Antibody Fv substitutions against a Phyllobacterium cytoplasmic protein

Target, a cytoplasmic protein from Phyllobacterium: MSMNEWKKERGAFLAAKSVREGEARQRLALQIFCNVDLDELLVQDEASRIHMCRRLTRLMERERLKGTNGHWSYDLNRHIGLKQALDALLARAKPRRVI

Starting Fv, numbered sequentially along each chain: VH: QVQLQQSGAELVRPGTSVKVSCKASGYTSTLPAIEWIKQRPGQGLEWIGVISAEFGMANYNEKFRVKATLTADKSSSTAYMQLSSLTSDDSAVYFCARYGFDYWGQGTLVTVSA VL: DIVMTQAAPSVPVTPGESVSISCRSSKSLIDVFGINLLFWFLQRPGQSPQVLIYRASRRISGVPDRFSGSGSGTAFTLRISRVEAEDVGVYYCMQHLEVPYTFGSGTRLEIK

Structure prediction before any mutation:
């Protein structure tokens, strides 16, 4: 294995590790801040996943606007949780490739 | 596994400033959002605020908005809290905790004494 | 700010008995998902707080099942069955529905 191939493989490993840790944080945020289990939701039908994505989008946009406007009720922890949960849900809702 | 290591105890004079650090360690260099909590001797807990280096934002309890300044350094995976214009009311143990409150630092005792 | 009230500052207990610790909030802690946003923490002497319960009733991994949380809205209870010596410390509830997050004043569990 060349040095360049080794660097590329190490980079891919570290990126995958970072993604798994981000998903763990999102699962904790979903469990703490809302009643959504990402793994459970992903086994539900597509209509249920779409409904939750729309709901998370509305809640996340509301929190984002609070932050932008300096609103006193802005909650950074809620904003982080909503953003990460929505991003993970959207990424997992796409069709899987056929191998 | 994430671990939070706080800087050591501080003995300082009134009217000065102090900076407490909270270093996150683990398999990655990603710094989670860090919560800060105050505990005066023999008393309960007060939430000071939270900082996210990833979001580039901090959120403060209004009671502490002037007293505390939260910063973070992603490259060192360290969050900081600076307390300004110290008085005896600022004498306390200060904790950091990660997002979700499931891991806490060991606490930093700040003693403000003339 | 949401006021969190723990009416009992201390609760004496004999080892092996059960105890309940109460917490009330000045406002309902139910969020838009129907979840009660309440933590229970234990702080043992000389230690950092540790979370026991989140969402009013869910145990953090590793917390014994003799710890259980219940309640909804504005009234919450932490029950500790068959109290052990290691359970000594101060128990805090905390709401995270609204900034600033606020704690109860704490309930010290003491062995008789």
């Amino acid at each position: 294995m060349s040095m360049n191939e080794w660097k590329k493989e190490r980079g891919a490993f570290l990126a995958a590790k970072s993604v798994r840790e981000g998903e763990a944080r999102q699962r904790l945020a979903l469990q703490i801040f809302c009643n959504v289990d990402l793994d459970e939701l992903l086994v539900q039908d597509e209509a249920s996943r779409i409904h939750m994505c729309r709901r998370l989008t509305r809640l996340m946009e509301r929190e984002r606007l609070k932050g932008t406007n300096g609103h006193w009720s802005y909650d950074l922890n809620r904003h982080i949780g909503l953003k990460q949960a929505l991003d993970a849900l959207l990424a997992r809702a796409k069709p899987r490739r056929v191998i | 596994q994430v671990q939070l290591q706080q800087s050591g105890a501080e003995l300082v004079r009134p009217g000065t400033s102090v900076k407490v650090s909270c270093k996150a360690s683990g398999y990655t260099s990603t710094l989670p959002a860090i919560e800060w909590i105050k505990q005066r001797p023999g008393q309960g807990l007060e939430w000071i605020g939270v900082i996210s280096a990833e979001f580039g934002m901090a959120n403060y309890n209004e009671k502490f908005r002037v007293k505390a300044t939260l910063t973070a350094d992603k490259s060192s995976s360290t969050a900081y809290m600076q307390l300004s214009s110290l008085t005896s009311d600022d004498s306390a143990v200060y904790f950091c905790a990660r997002y979700g409150f499931d891991y806490w630092g060991q606490g930093t005792l700040v003693t403000v004494s003339a | 700010d949401i006021v969190m009230t723990q009416a009992a500052p201390s609760v004496p207990v004999t080892p092996g008995e059960s105890v309940s610790i109460s917490c009330r909030s000045s406002k309902s802690l139910i969020d838009v998902f129907g979840i009660n946003l309440l933590f229970w923490f234990l702080q043992r002497p000389g230690q950092s707080p540790q979370v026991l319960i989140y969402r009013a009733s869910r145990r953090i991994s590793g917390v014994p099942d003799r710890f259980s949380g219940s309640g909804s809205g504005t009234a919450f209870t932490l029950r500790i069955s068959r109290v052990e010596a290691e359970d000594v410390g101060v128990y805090y509830c905390m709401q995270h529905l609204e900034v600033p997050y606020t704690f109860g004043s704490g309930t010290r569990l003491e062995i008789k």

All structures and outcomes here were computed from predictions of the binding interface, and none was measured.

Trial 1. Heavy-chain S52T added a methyl group to a CDR-H2 serine that grazed target L76 and I80. The predicted effect was strongly negative, and the starting design remained the parent sequence. The variant could not be placed on the target with confidence, leaving no new contacts to examine. A branched side chain may have been too bulky here.

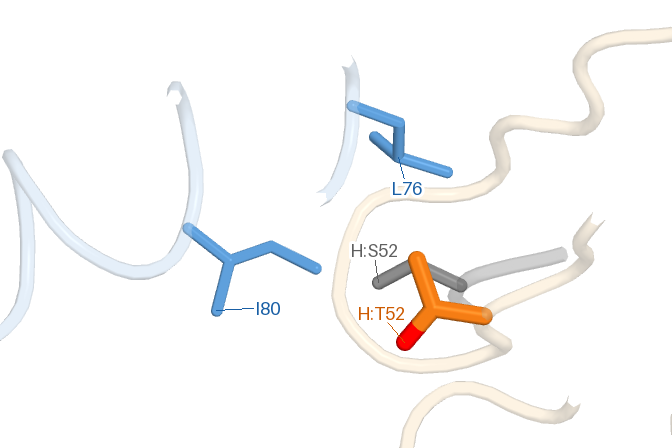
Heavy-chain S52T beside target L76 and I80, with the old side chain in gray, the new one in orange and target residues in blue. In every panel, a dashed line is a polar contact in that particular model; only those that persist from model to model count as bonds in the text.

Trial 2. Heavy-chain A58P in CDR-H2 was combined with light-chain L37E in CDR-L1 and L97V in CDR-L3. A58 lightly touched target L76, L37 lightly touched target I32, and the L97 backbone hydrogen-bonded to target R78. The variant came out far behind in the prediction and was dropped. No reliable complex emerged. Proline could have strained its loop, glutamate brought charge near a hydrophobic residue, and valine could have shifted the backbone bond, but none was tested alone.

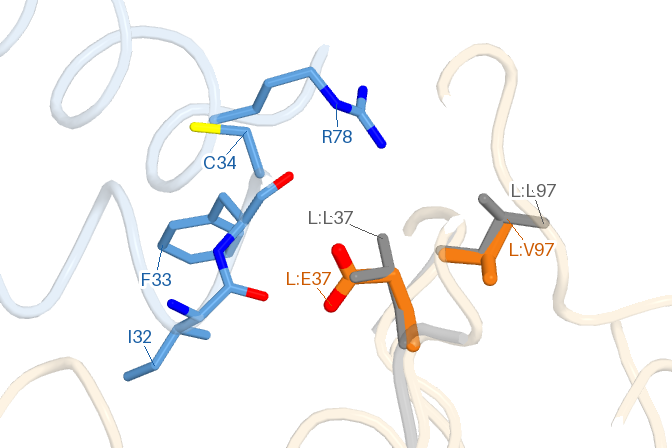
Light-chain L97V and L37E, overlaid on the parent pose, with target I32, F33, C34 and R78.

Trial 3. Heavy-chain E35K reversed the charge of a CDR-H1 residue that hydrogen-bonded to target N77. Light-chain F33Y added a hydroxyl to a CDR-L1 ring lying against target V36, M52, R55 and L59. By the model, the pair was much less likely to bind, so the parent sequence stayed. The binding geometry was uncertain. Losing the glutamate as a hydrogen-bond acceptor or burying a hydroxyl among mostly nonpolar side chains could each have been costly.

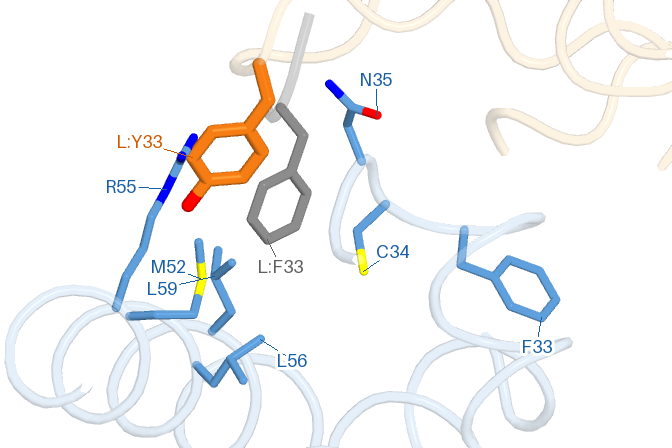
Light-chain F33Y, overlaid on the parent pose, near target M52, R55, L56 and L59.

Trial 4. Heavy-chain F55Y and G100T were made with light-chain Y101R. F55 in CDR-H2 rested on target L76, H79, I80 and K83, G100 in CDR-H3 just reached target I32, and Y101 in CDR-L3 hydrogen-bonded to target D75 and N77. The combination came out ahead in the prediction and became the parent sequence. Y55 kept the same neighbors, T100 packed against target A29, I32 and F33, and R101 formed a salt bridge with target D75 in place of the tyrosine's hydrogen bonds. Elsewhere, heavy-chain Y99 gained a hydrogen bond to target Q84, as did light-chain R55 to target N35. Filling the space beside the glycine plausibly helped, though no substitution was isolated.

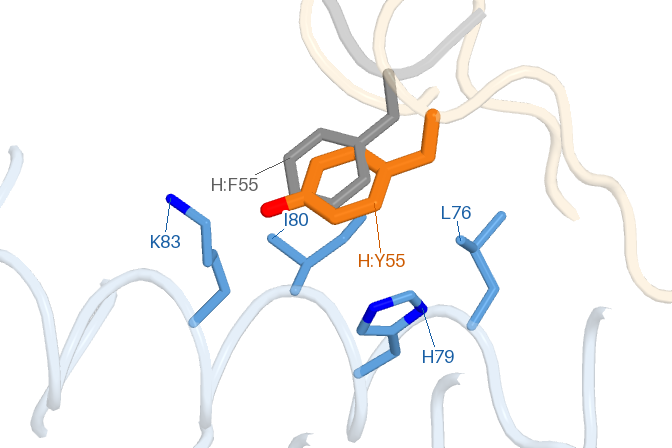
Heavy-chain F55Y with target L76, H79, I80 and K83.

Trial 5. Light-chain R55I and R101Q replaced the CDR-L2 arginine hydrogen-bonded to target N35 and the CDR-L3 arginine paired with target D75. These substitutions were expected to hurt and were not kept. I55 lay against target I32 and N35, while Q101 only brushed target D75 and N77. The new nonpolar contact apparently did not repay the lost hydrogen bond and salt bridge.

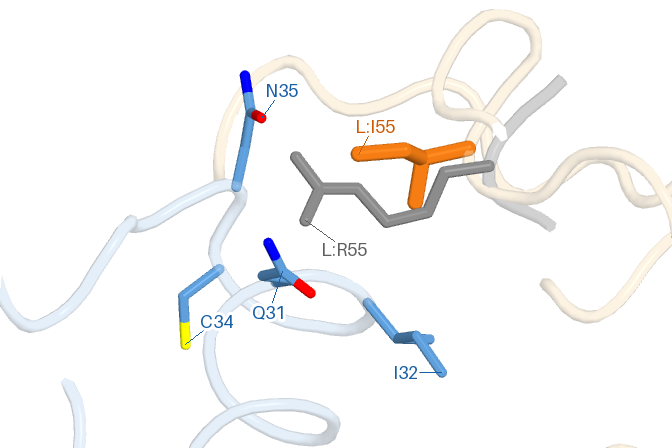
Light-chain R55I with target Q31, I32, C34 and N35.

Trial 6. Light-chain R55Y put an aromatic ring in place of the arginine bonded to target N35, and light-chain L97I changed a CDR-L3 leucine then in faint contact with target D75. The predicted effect was large and negative, leaving the parent sequence unchanged. Without a dependable structure, the cause remained open. As in trial 2, position 97 received a side chain branched next to the backbone, which the loop may tolerate poorly, but other substitutions accompanied it both times.

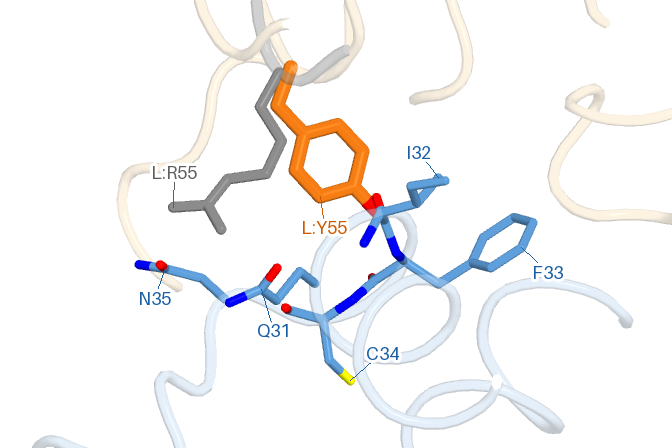
Light-chain R55Y, overlaid on the parent pose, beside target Q31 through N35.

Trial 7. Light-chain F33W enlarged the CDR-L1 residue that contacted target N35, R55, L56, L59 and L82 and hydrogen-bonded through its backbone to target N35. The variant came out about level in the prediction and was not adopted. W33 reached target C34 and M52 but gave up target L82 and the backbone bond, and the heavy chain lost some packing on target Y74 and L76. The gains and losses seem to have canceled.

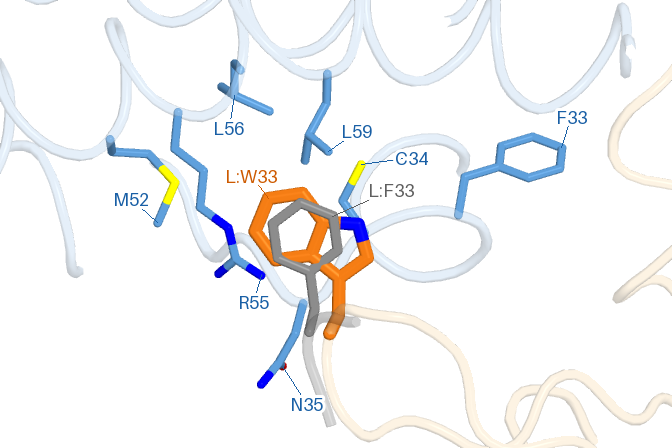
Light-chain F33W among target C34, N35, M52, R55, L56 and L59.

Trial 8. Light-chain F33W was paired with light-chain R101Y, a return to the starting tyrosine. F33 sat in the patch around target L56 and L59, and R101 held the salt bridge to target D75. This variant was more likely to bind, by the model, and both substitutions entered the parent sequence. W33 made the same contacts as in trial 7, while Y101 again hydrogen-bonded to target D75 and N77. Since F33W alone was neutral, the comparison pointed to tyrosine at 101, at least alongside W33. Bonding to both polar partners may have been worth more than the charge pair.

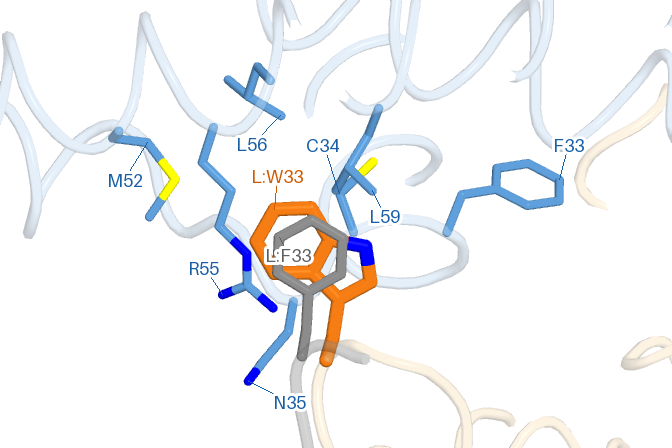
Light-chain F33W with target F33, C34, N35, M52, R55, L56 and L59.

Trial 9. Heavy-chain Y27S and Y99D were combined with light-chain Y101K. Y27 in CDR-H1 skimmed target S18 and E21. Y99 in CDR-H3 lay against target R25, A29, F33 and I80 and hydrogen-bonded to target Q84, while Y101 bonded to target D75 and N77. The set was expected to hurt greatly and was discarded. It gave no trustworthy binding geometry. A short, charged aspartate in the largely hydrophobic site of Y99 was a likely cause, although either other substitution could have contributed.

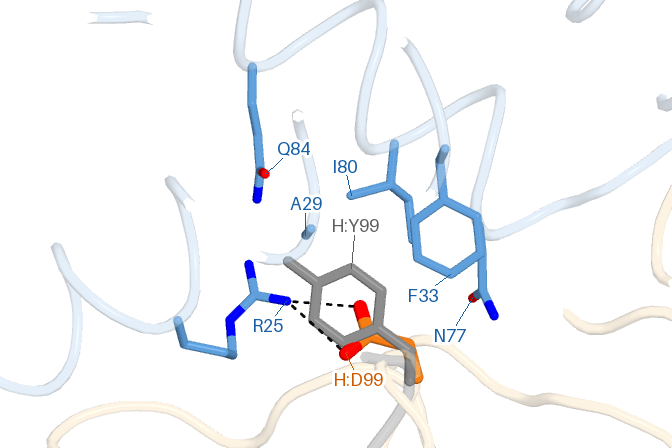
Heavy-chain Y99D with target R25, A29, F33, N77, I80 and Q84.

Trial 10. Heavy-chain P32D put an acid in place of a CDR-H1 proline that scarcely reached target R25. The predicted effect was neutral, and the parent sequence kept its proline. D32 formed a salt bridge with target R25 and a hydrogen bond to target Q84. The cost of stripping water from the charged groups, or of losing proline's rigidity, may have offset those bonds.

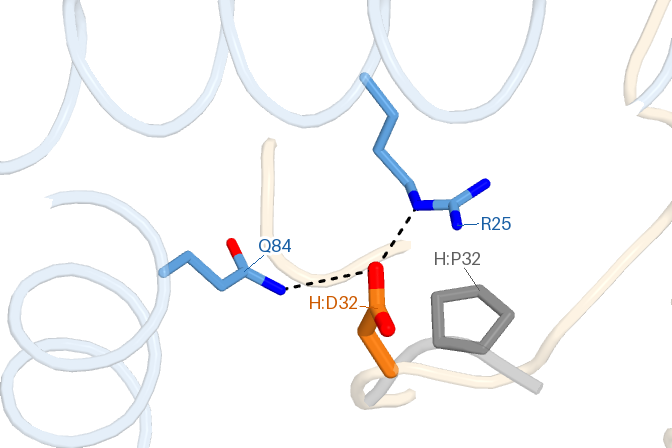
Heavy-chain P32D with target R25 and Q84.

Trial 11. Heavy-chain Y99L changed only the CDR-H3 tyrosine that contacted target R25, A29, F33 and I80 and bonded to target Q84. It fell far behind in the prediction, and tyrosine was retained. The model found no convincing placement for the variant. Hydrophobicity alone appeared insufficient: leucine, like aspartate in trial 9, lacks the broad ring and the hydroxyl at its tip.

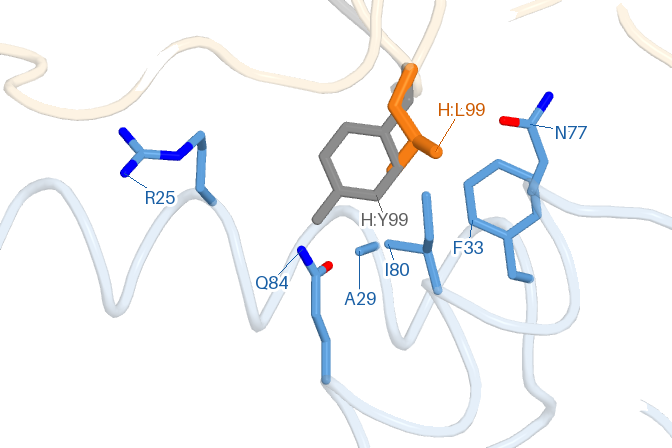
Heavy-chain Y99L with target R25, A29, F33, N77, I80 and Q84.

Trial 12. Light-chain I35T put a smaller, polar side chain at a CDR-L1 position that rested against target N35. The substitution was expected to help and was carried into the parent sequence. T35 itself hardly touched target N35. Nearby, light-chain Y54 gained a hydrogen bond to target Q31, and light-chain R55 traded its bond to target N35 for one to the backbone of target I32. The benefit may have been indirect, with threonine giving its neighbors room to settle.

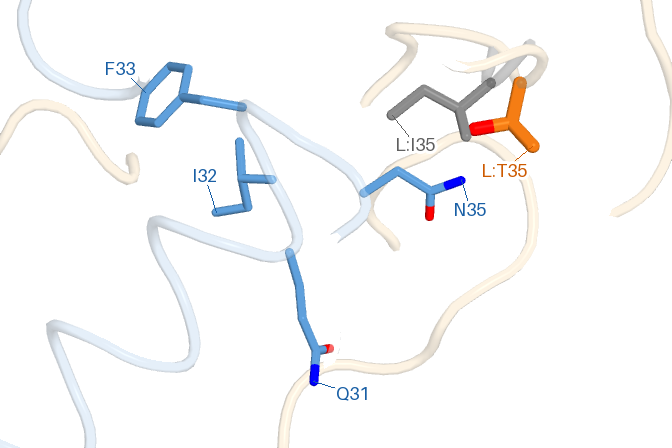
Light-chain I35T with target Q31, I32, F33 and N35.

Trial 13. Heavy-chain D102F replaced a CDR-H3 aspartate lying against target L28, and light-chain R58N shortened a CDR-L2 arginine hydrogen-bonded to target N35. By the model, the result was far less likely to bind, and neither substitution was kept. The complex was too uncertain to explain why. Phenylalanine might have crowded the base of CDR-H3, or asparagine might have fallen short of target N35.

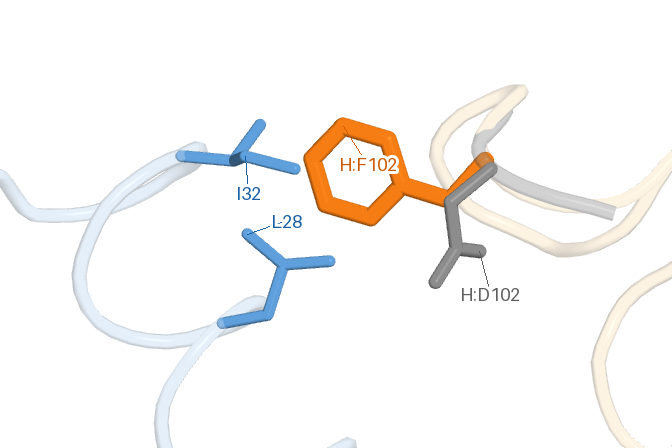
Heavy-chain D102F, overlaid on the parent pose, with target L28 and I32.

Trial 14. Heavy-chain S52G removed the CDR-H2 side chain that grazed target L76 and I80, while light-chain D31S changed a CDR-L1 residue with no consistent target contact. The predicted effect was negative, so the parent sequence stood. G52 only brushed target L76, and S31 likewise found no steady partner. Some packing was gained elsewhere, but light-chain Y54, R55 and R58 lost their hydrogen bonds to target Q31, I32 and N35. Contacts at the substituted positions did not explain this, and either original residue may have supported the shape of its loop.

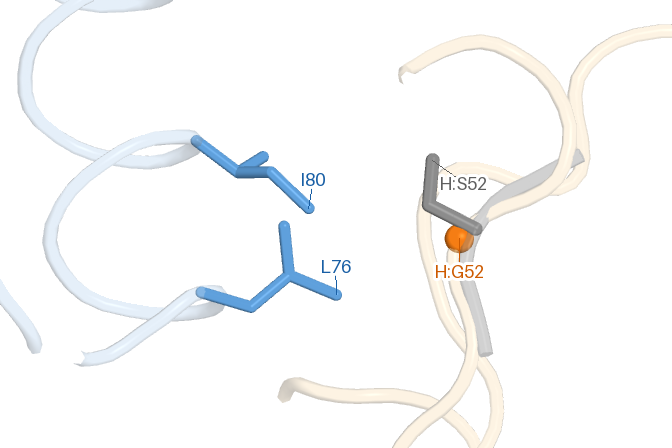
Heavy-chain S52G with target L76 and I80.

Trial 15. Heavy-chain S52Y, T100S and Y103N were made together. S52 lay at the margin of target L76 and I80. In CDR-H3, T100 packed against target A29 and I32, and Y103 just reached target E21. The variant came out far behind in the prediction and was set aside. No bound arrangement was reliable enough to assign a cause. Crowding at position 52 would agree with trial 1, and losing the methyl group of T100 could also have mattered.

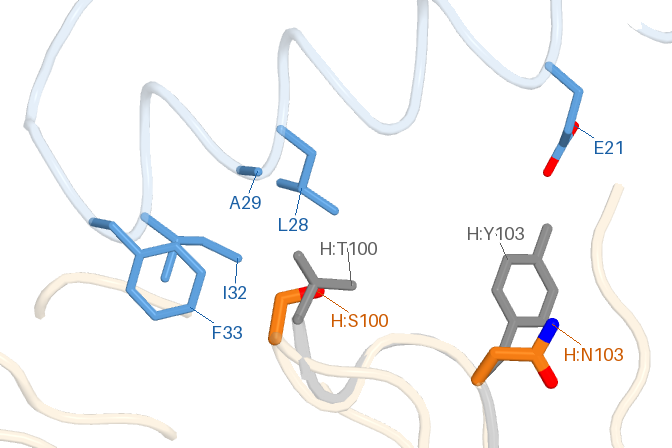
Heavy-chain T100S and Y103N, overlaid on the parent pose, with target E21, L28, A29, I32 and F33.

The best design overall was the parent sequence established in trial 12: VH: QVQLQQSGAELVRPGTSVKVSCKASGYTSTLPAIEWIKQRPGQGLEWIGVISAEYGMANYNEKFRVKATLTADKSSSTAYMQLSSLTSDDSAVYFCARYTFDYWGQGTLVTVSA VL: DIVMTQAAPSVPVTPGESVSISCRSSKSLIDVWGTNLLFWFLQRPGQSPQVLIYRASRRISGVPDRFSGSGSGTAFTLRISRVEAEDVGVYYCMQHLEVPYTFGSGTRLEIK

It carried heavy-chain F55Y and G100T and light-chain F33W and I35T. It came out far ahead of the starting design in the prediction, with a confidently modelled interface.

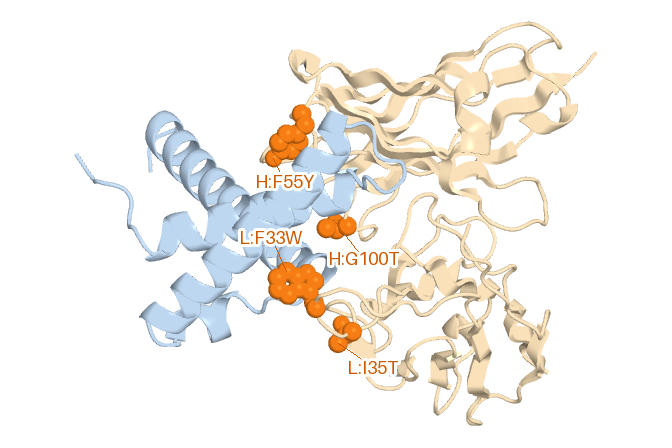
The whole final complex, with the target in pale blue, the binder in pale orange and side chains that differ from the start as orange spheres.

For this target, the predictions favored aromatic side chains on the hydrophobic patches. The clearest case was tyrosine at heavy-chain 99, which finally covered target A29, F33 and I80 and hydrogen-bonded to target R25 and Q84. Beside it, heavy-chain T100 supplied compact packing on target A29 and I32. Light-chain 33 suited phenylalanine or tryptophan about equally against target R55, L56 and L59, and heavy-chain 55 kept a ring against target I80 and K83.

Around those patches, the predictions favored well-placed hydrogen bonds. Tyrosine at light-chain 101 engaged target D75 and N77, with heavy-chain E35 also bonding to the latter. Light-chain Y54, R55 and R58 bonded to target Q31, I32 and N35, and threonine was preferred to isoleucine nearby at light-chain 35.

The predictions argued most directly against leucine at heavy-chain 99 and threonine at heavy-chain 52, where every variant lacking the serine fell behind despite its slight contact. Variants replacing heavy-chain E35 or D102, or light-chain R55, R58 or L97, also fared poorly, though always in combinations that left the cause uncertain. An added salt bridge to target R25 brought no predicted gain, so shape and the existing hydrogen bonds appeared to matter more than extra charge pairs.